User: The target is a DUF3883 domain-containing protein.

Target sequence: MIESKAIEFVAKYYQNLGYSVIDRQKDNVGYDLLVENSIEKLHIEVKGTSGPDRRFFLSRNERRKSEEIPEWRLALVSSALSKPRMKIYTASEMERAFSFDAKCWECTENNQDTSL

Starting antibody Fv: VH: EVQLQESGPSLVKPSQTLSLTCSVTGDSITRGLWSWIRKFPGNKLEYMGYITGLGNTYYHPSLKSRISITRDTSKNQYYLQLNSVTTEDTATYYCARKVMDYWGQGTSVTVSS VL: DIVLTQSPATLSVTPGDSVSLSCRASQSVFDFLHWYQQKSHESPRLLIKYADQLESGIPSRFSGSGSGTDFTLSINSVETEDFGMYFCQQTWDNPYTFGGGTKLEIK

Structure prediction before any mutation:
């Protein structure tokens, strides 16, 4: 509910600016919206919150895509169900604007004994 | 520094086609959203439709059978055609850039026999 | 279609008064609500975009508030140049629509 409302809000924002907007959530492409005008084609990852706090979870895959794709953008929609406020970040703006705190661990066995 | 200017006839006969031009300077019509709005006698505003920088159009449903919005990017102009006009189409017509931050001066069009 | 109802239809004030103009939407438009001023024989002029963002070059005595269905344009200490028509517009859903307007006139 929060995520779908946030995505709708971001889509309307870009539509108001004359972008073509394509919902990619169902296409398993690793971002939520494709937005395009004559000079740019952006991959928008949308994060929504119920409150005014700009705090969200970013998966490893999402962070990897932000590092690999120059056209990647974060759209953060705070208070998504009441008085939505949106802010758009490039990957470098996101890295500067937020403190990243690890919330999980990928555990890999050290033994690479493939001689067996 | 962005300027929009409407041009076209001030008098059109019923059943004819109203054709207007919006000339844009200071910005490229290949970006953004480019609108047509009209103001009826009595201060009633109607959003007629738009063309985007990629050439996609939207038309008000009540006008969809009669309206066409097109463009010429080499001249940086976009156009309104409204077919089969009646006296109810008498209005001041405006062109405007998205979220209507820049408007043309408006052109008064009278439909009468 | 989303209907925007502006009230009052006419507001008579003396320069120096502070006023509030109302715009109510028939369904939520979130913050996709914009305010325009139109003086006699002029084109509309954008004052406030997205409910509360003051457009560049507009005096700070103008402000906007609200979200969802209830919106207000406020003018702190009206000046003689402020008299004219005021329109709200929604751009949440097509067709985009305007309110019927509020006339601000000298008392």
């Amino acid at each position: 509910m929060i995520e779908s409302k946030a995505i709708e809000f971001v889509a309307k924002y870009y539509q108001n600016l004359g972008y073509s907007v394509i919902d990619r959530q169902k296409d398993n492409v690793g971002y939520d919206l494709l937005v395009e005008n004559s000079i740019e084609k952006l991959h928008i990852e949308v994060k929504g919150t119920s409150g005014p706090d700009r705090r969200f979870f970013l998966s490893r895959n999402e962070r990897r895509k932000s590092e690999e794709i120059p056209e990647w953008r974060l759209a953060l929609v705070s208070s998504a169900l009441s008085k939505p406020r949106m802010k758009i970040y490039t990957a470098s703006e996101m890295e500067r604007a937020f403190s990243f705190d690890a919330k999980c661990w990928e555990c890999t066995e050290n033994n690479q004994d493939t001689s067996l | 520094e962005v300027q929009l200017q409407e041009s076209g006839p001030s008098l059109v006969k019923p059943s004819q086609t109203l054709s207007l031009t919006c000339s844009v300077t200071g910005d490229s019509i290949t970006r953004g959203l480019w609108s047509w709005i009209r103001k009826f006698p009595g201060n009633k505003l109607e959003y007629m439709g738009y063309i985007t920088g990629l050439g996609n159009t939207y038309y008000h449903p009540s006008l969809k059978s009669r309206i066409s919005i097109t463009r010429d990017t080499s001249k940086n102009q976009y156009y309104l055609q409204l077919n089969s006009v009646t006296t109810e189409d008498t209005a001041t017509y405006y062109c405007a850039r998205k979220v209507m931050d820049y408007w043309g001066q408006g052109t008064s069009v009278t439909v009468s026999s | 279609d989303i209907v925007l109802t502006q009230s009052p239809a006419t507001l008579s004030v003396t320069p120096g008064d502070s006023v509030s103009l109302s715009c109510r939407a028939s369904q939520s438009v979130f913050d996709f609500l914009h305010w325009y001023q139109q003086k006699s024989h002029e084109s509309p002029r954008l004052l406030i975009k997205y409910a509360d963002q003051l457009e560049s070059g507009i005096p700070s005595r103008f402000s906007g508030s609200g979200s969802g269905t209830d919106f207000t344009l406020s003018i702190n200490s009206v000046e003689t140049e402020d008299f004219g028509m005021y329109f709200c517009q929604q751009t949440w859903d097509n067709p985009y629509t305007f309110g019927g307007g509020t006339k601000l006139e000298i008392k």

Reply: Every structure and binding outcome discussed here is computed rather than measured.

User: The first step is VH T52S, numbering sequentially along each chain. What does it do?

Reply: Predicted affinity decreases sharply. VH T52, in CDR-H2, rests against target G18, whereas with serine the complex cannot be modelled with confidence. Glycine has no side chain, so threonine's methyl group may supply a close fit against the target backbone. The starting design remains the incumbent.

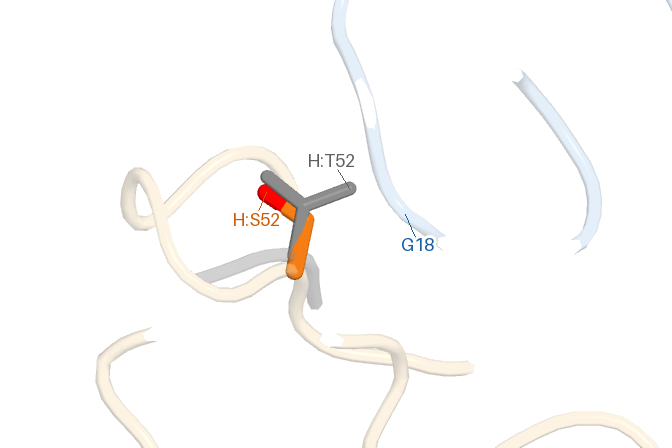
VH T52S beside target G18, with the old side chain in gray, the new one in orange and target residues in blue. In every panel, a dashed line is a polar contact in that particular model; the text goes by what most predictions agree on, which may be fewer bonds.

User: What about VH K98N?

Reply: It is expected to help, and becomes part of the incumbent. In CDR-H3, lysine only grazes target N16, while asparagine lightly touches both N16 and L17. Such faint contacts explain little, though a short, neutral amide may suit this spot better than a long, charged chain.

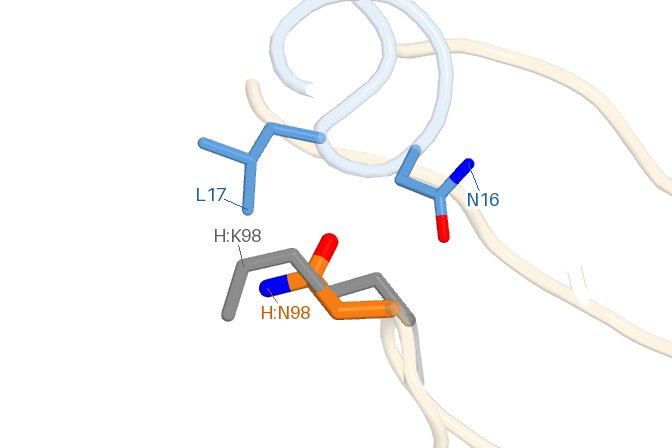
VH K98N with target N16 and L17.

User: How does VL Y96N compare with that design?

Reply: It scores below the incumbent and is dropped. VL Y96, in CDR-L3, only brushes target N16, yet the asparagine variant yields no reliable binding arrangement. The ring may support the surrounding loops, since its slight target contact hardly accounts for the result.

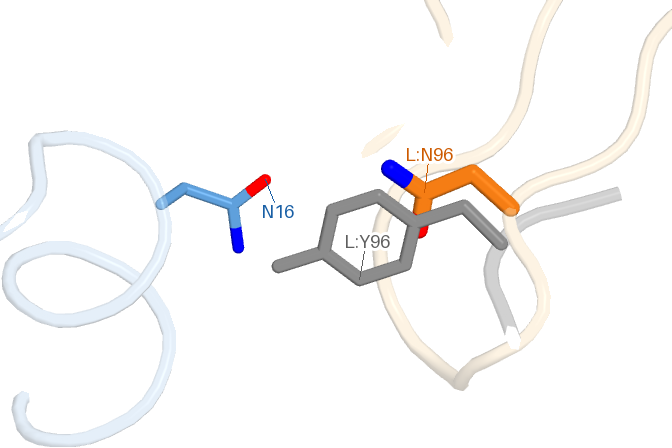
VL Y96N with target N16.

User: And adding a hydroxyl with VL F32Y?

Reply: Predicted binding is weaker, so phenylalanine stays. VL F32, in CDR-L1, nestles against F9, K12, Y13 and N16 on a target helix. Tyrosine keeps these contacts and adds hydrogen bonds to the backbone of F9 and Y13. Those bonds may not repay the cost of burying a hydroxyl beside backbone groups already paired within a helix.

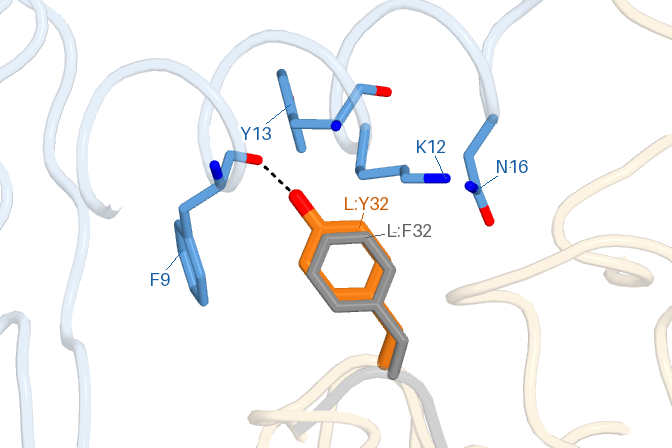
VL F32Y with target F9, K12, Y13 and N16.

User: What happens on removing a hydroxyl with VL Y50F?

Reply: That is expected to hurt, and tyrosine is retained. VL Y50, in CDR-L2, just reaches target Y13 and N16, while phenylalanine sits more firmly against Y13, N16 and L17. However, VH T52 loses its contact with target G18, which suggests that the local gain comes with a shift in how the whole Fv sits.

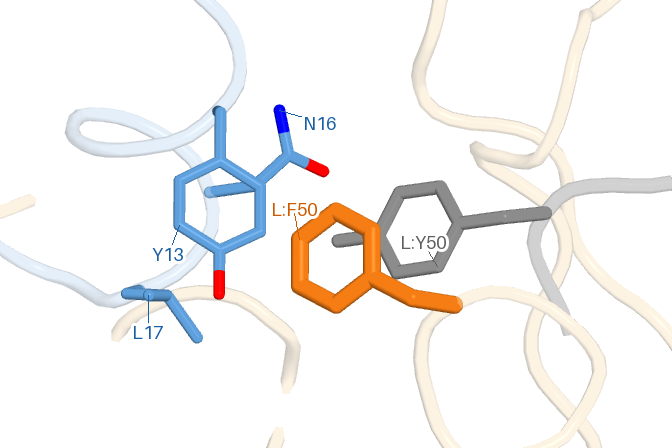
VL Y50F with target Y13, N16 and L17.

User: What is the outcome for VH G53T?

Reply: It scores far below the incumbent and is discarded. VH G53, in CDR-H2, skims target G18, and threonine leaves the placement of the antibody uncertain. There may be no room for a branched side chain, or the loop may need a backbone shape that glycine adopts easily.

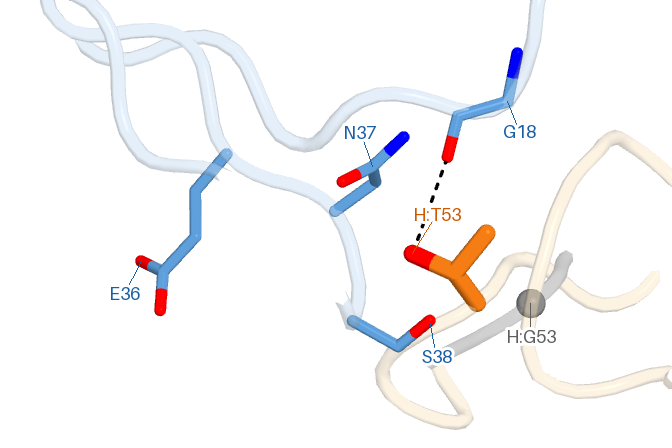
VH G53T with target G18, E36, N37 and S38.

User: How about VH L33G?

Reply: Predicted affinity decreases, so leucine stays. VH L33, in CDR-H1, lies against target N16 and G18, where the helix gives way to a loop. The glycine variant has no dependable modelled complex. Removing the side chain probably leaves a gap and may also loosen CDR-H1.

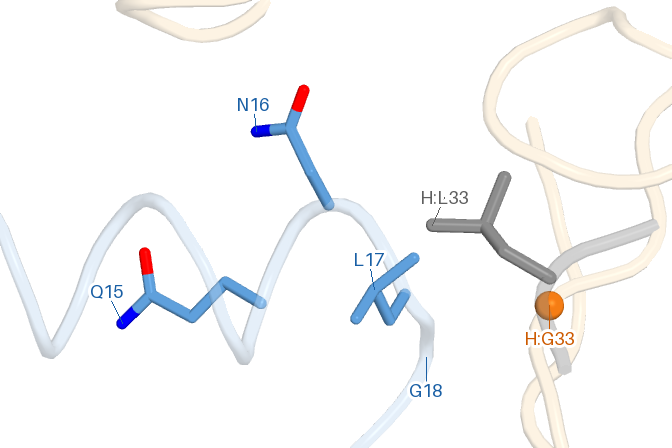
VH L33G with target Q15, N16, L17 and G18.

User: What does VL F30V do?

Reply: The mutation is computed to be favorable and joins VH K98N in the incumbent. Valine at this CDR-L1 position touches target F9 and P84, just as phenylalanine does. Nearby, VL D31 trades its contact with target F9 for a salt bridge with R85, and the backbone of VL G66 gains a hydrogen bond to target K83. The smaller hydrophobic group may let this edge of VL settle better.

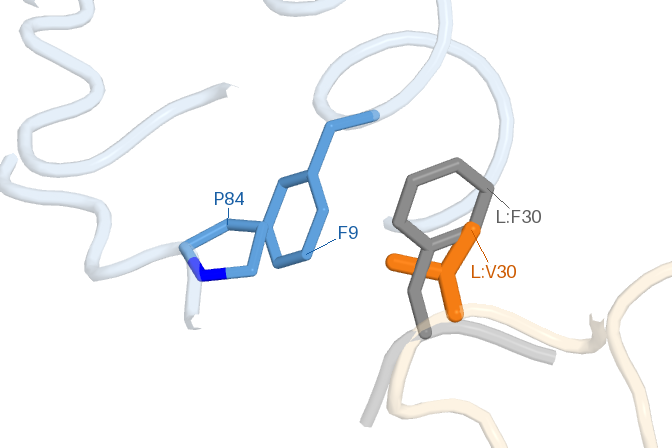
VL F30V with target F9 and P84.

User: And its neighbor, with VL D31I?

Reply: Predicted binding is stronger, and the mutation is carried forward. Aspartate forms salt bridges with target K83 and R85, while isoleucine lies against F9 and K83. In the framework, VL G66 loses its hydrogen bond to target K83, and VL S67 exchanges a hydrogen bond to the target S82 backbone for contact with K83. Exposed salt bridges often contribute little because water competes for the charges, so covering the F9 ring and lysine's hydrocarbon stem may be worth more.

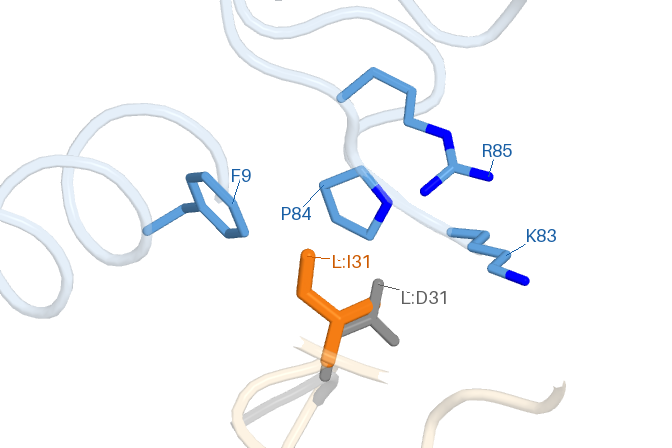
VL D31I with target F9, K83, P84 and R85.

User: What comes of VL N94L?

Reply: Predicted affinity is essentially unchanged, and the incumbent stands. Neither residue at this CDR-L3 position makes lasting contact with the target, so leucine has no evident partner. VH N98 gains contact with target L17, without a clear benefit.

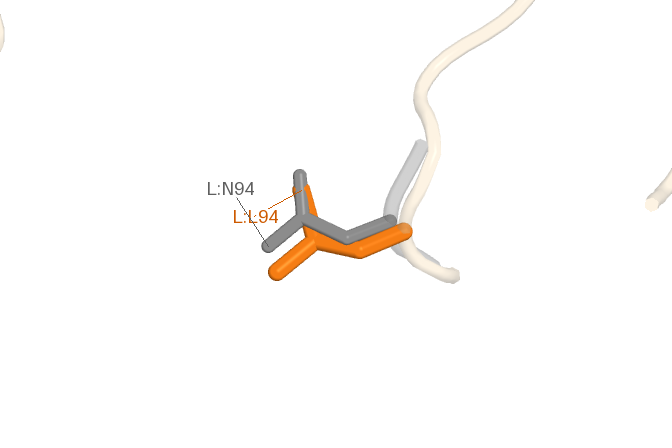
VL N94L, with no target residue close enough to be drawn.

User: Back at position 31, how does VL I31Y fare?

Reply: It is expected to hurt badly, so isoleucine stays. Isoleucine contacts target F9 and K83, whereas tyrosine lies along K83 and R85 and hydrogen-bonds to R85, leaving F9. VL W92 also loses target F9, and VL S67 loses target K83. The larger ring seems to disturb the hydrophobic cluster around F9, at a cost the new bond cannot offset.

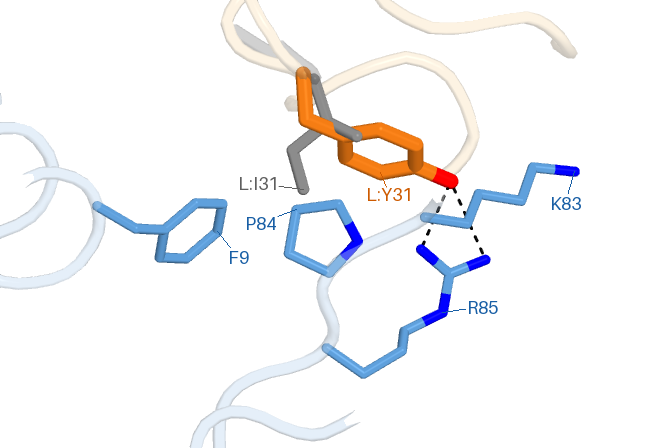
VL I31Y with target F9, K83, P84 and R85.

User: What about VL T91N?

Reply: It scores below the incumbent and is set aside. VL T91, in CDR-L3, hydrogen-bonds to target N16 through both backbone and side chain. Asparagine keeps the backbone bond, but its side chain merely touches N16. VL F32 also loses N16, although VL S67 regains its bond to the target S82 backbone. Threonine's hydroxyl appears well placed in a way that a longer polar group cannot copy.

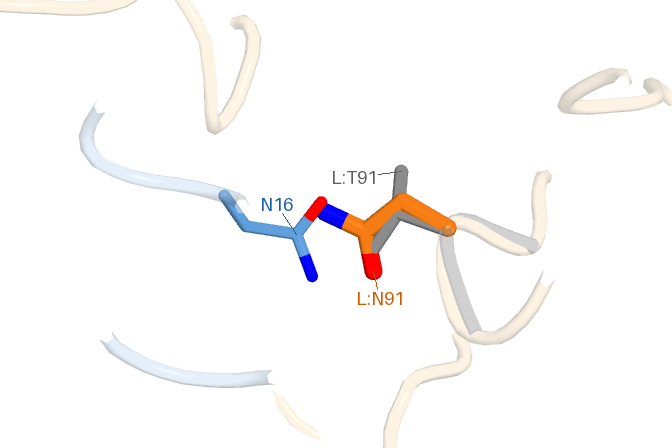
VL T91N with target N16.

User: How does VH L33M turn out?

Reply: It scores about level with the incumbent, which keeps leucine. Leucine meets target N16 and G18, and methionine holds on to N16 alone. Taken with the glycine variant, this suggests that the position needs hydrophobic bulk but tolerates some variation in shape.

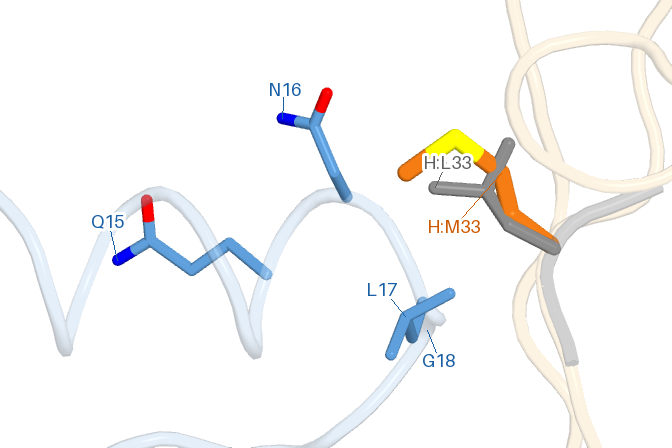
VH L33M with target Q15, N16, L17 and G18.

User: And VL T91Y?

Reply: Predicted affinity decreases steeply, and threonine remains. The backbone hydrogen bond to target N16 survives, but the side-chain bond disappears. VL F32 loses target N16, and VL W92 loses target F9. As with asparagine, the well-placed hydroxyl is gone, and the much larger ring probably crowds the neighboring aromatics too.

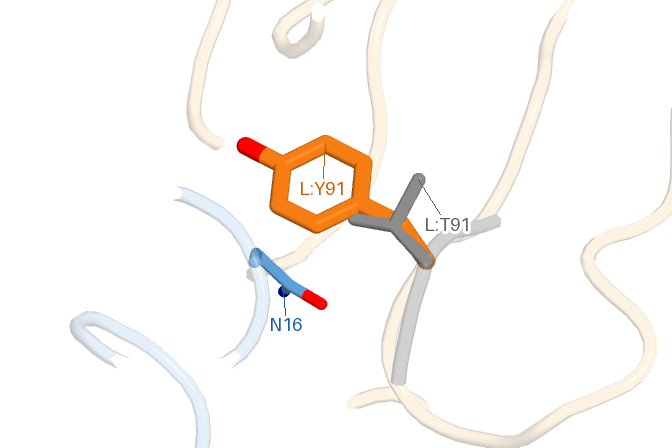
VL T91Y with target N16.

User: What is the effect of VL D52W?

Reply: It is computed to be unfavorable and is not adopted. VL D52, in CDR-L2, forms salt bridges with target K83 and R85, while tryptophan only leans on R85. VL I31 loses target K83, though VL S67 gains a hydrogen bond to the target S82 backbone. With VL D31 already replaced, this basic patch may depend on D52 for a countercharge.

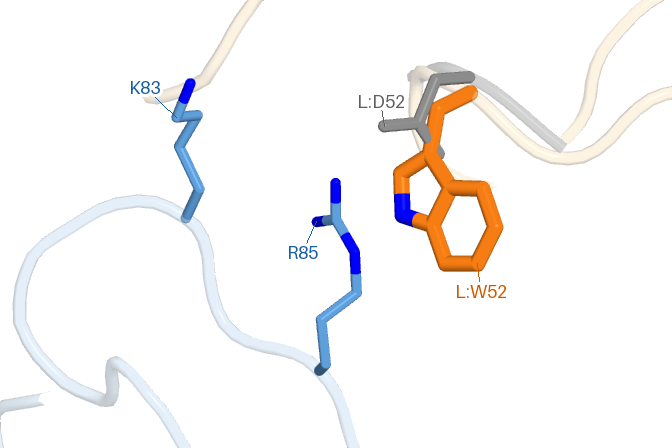
VL D52W with target K83 and R85.

User: What does VH G32M give?

Reply: It is computed to be roughly neutral, so the incumbent is unchanged. Glycine and methionine at this CDR-H1 position both make only glancing contact with target L17 and G18. The added side chain apparently fits without burying much target surface.

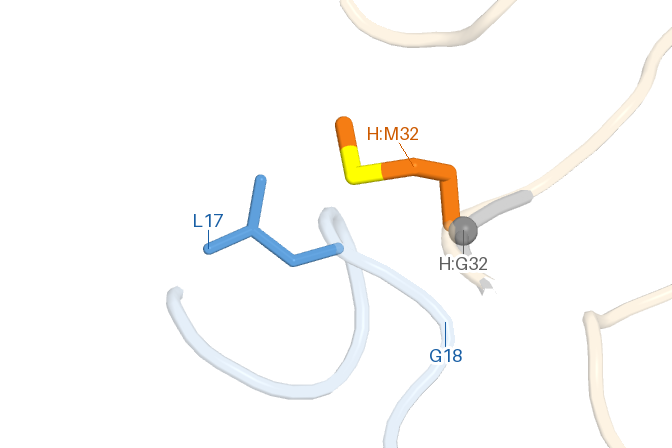
VH G32M with target L17 and G18.

User: How does VL F32V compare?

Reply: Predicted binding is weaker, and phenylalanine is kept. The ring spans target F9, K12, Y13 and N16, but valine reaches only F9. VL Y50 also loses target Y13, and VL D93 loses its salt bridge with target K12. Together with the tyrosine result, this points to a site that suits a large, nonpolar ring.

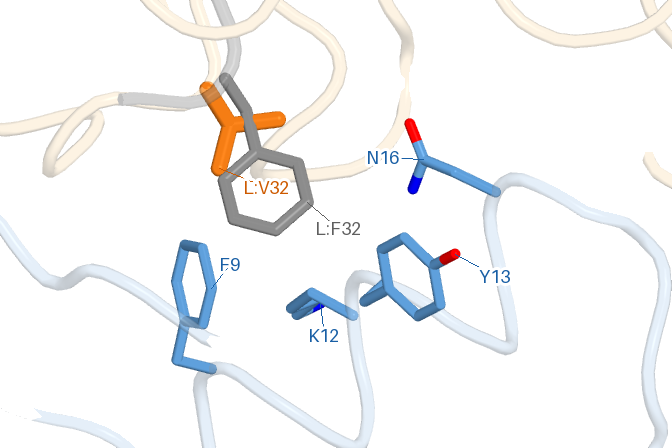
VL F32V with target F9, K12, Y13 and N16.

User: And VH T30S?

Reply: Predicted affinity stays about the same, and threonine is left in place. This CDR-H1 residue hydrogen-bonds to target S38 through its backbone, which serine does equally. That probably explains why losing a methyl group matters so little here compared with VH T52S.

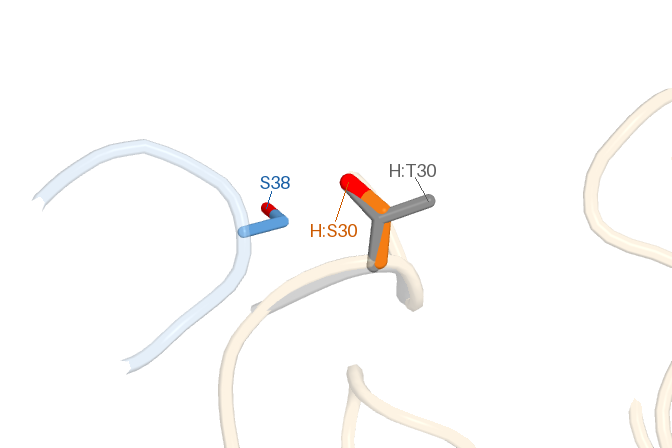
VH T30S with target S38.

User: Which design is best overall?

Reply: The one combining VH K98N with VL F30V/D31I. It scores far above the starting design, and its interface is modelled with confidence. In that model, VH N98 hydrogen-bonds to the backbone of target N16, a possible reason why asparagine suits the position.

Final sequences: VH: EVQLQESGPSLVKPSQTLSLTCSVTGDSITRGLWSWIRKFPGNKLEYMGYITGLGNTYYHPSLKSRISITRDTSKNQYYLQLNSVTTEDTATYYCARNVMDYWGQGTSVTVSS VL: DIVLTQSPATLSVTPGDSVSLSCRASQSVVIFLHWYQQKSHESPRLLIKYADQLESGIPSRFSGSGSGTDFTLSINSVETEDFGMYFCQQTWDNPYTFGGGTKLEIK

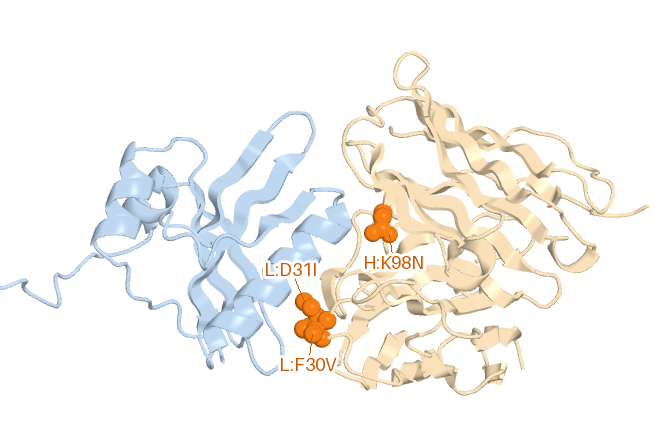
The whole final complex, with the target in pale blue, the binder in pale orange and the side chains that differ from the start as orange spheres.

User: What does this target want from a binder?

Reply: The predictions favor nonpolar cover around target F9, with compact side chains at VL V30 and I31 and a phenylalanine at VL 32 lying along the helix. VL W92 and D93 add contacts with target K12, though neither is mutated in these steps. Around target N16, the favored residues are small and polar, VL T91 and VH N98, with tyrosines retained at VL 50 and 96. Target K83 and R85 appear to want an acidic partner at VL 52.

Near target G18, the predictions favor threonine at VH 52, glycine at VH 53 and leucine or methionine at VH 33. VH 30, VH 32 and VL 94 tolerate the substitutions tried, without gain. The changes to avoid are bulky rings at VL 31, 52 and 91, a side chain like threonine's at VH 53, and trimming VH 33, VH 52, VL 32 or VL 96. An extra hydrogen bond is no guarantee of stronger predicted binding, as VL F32Y and VL I31Y both show.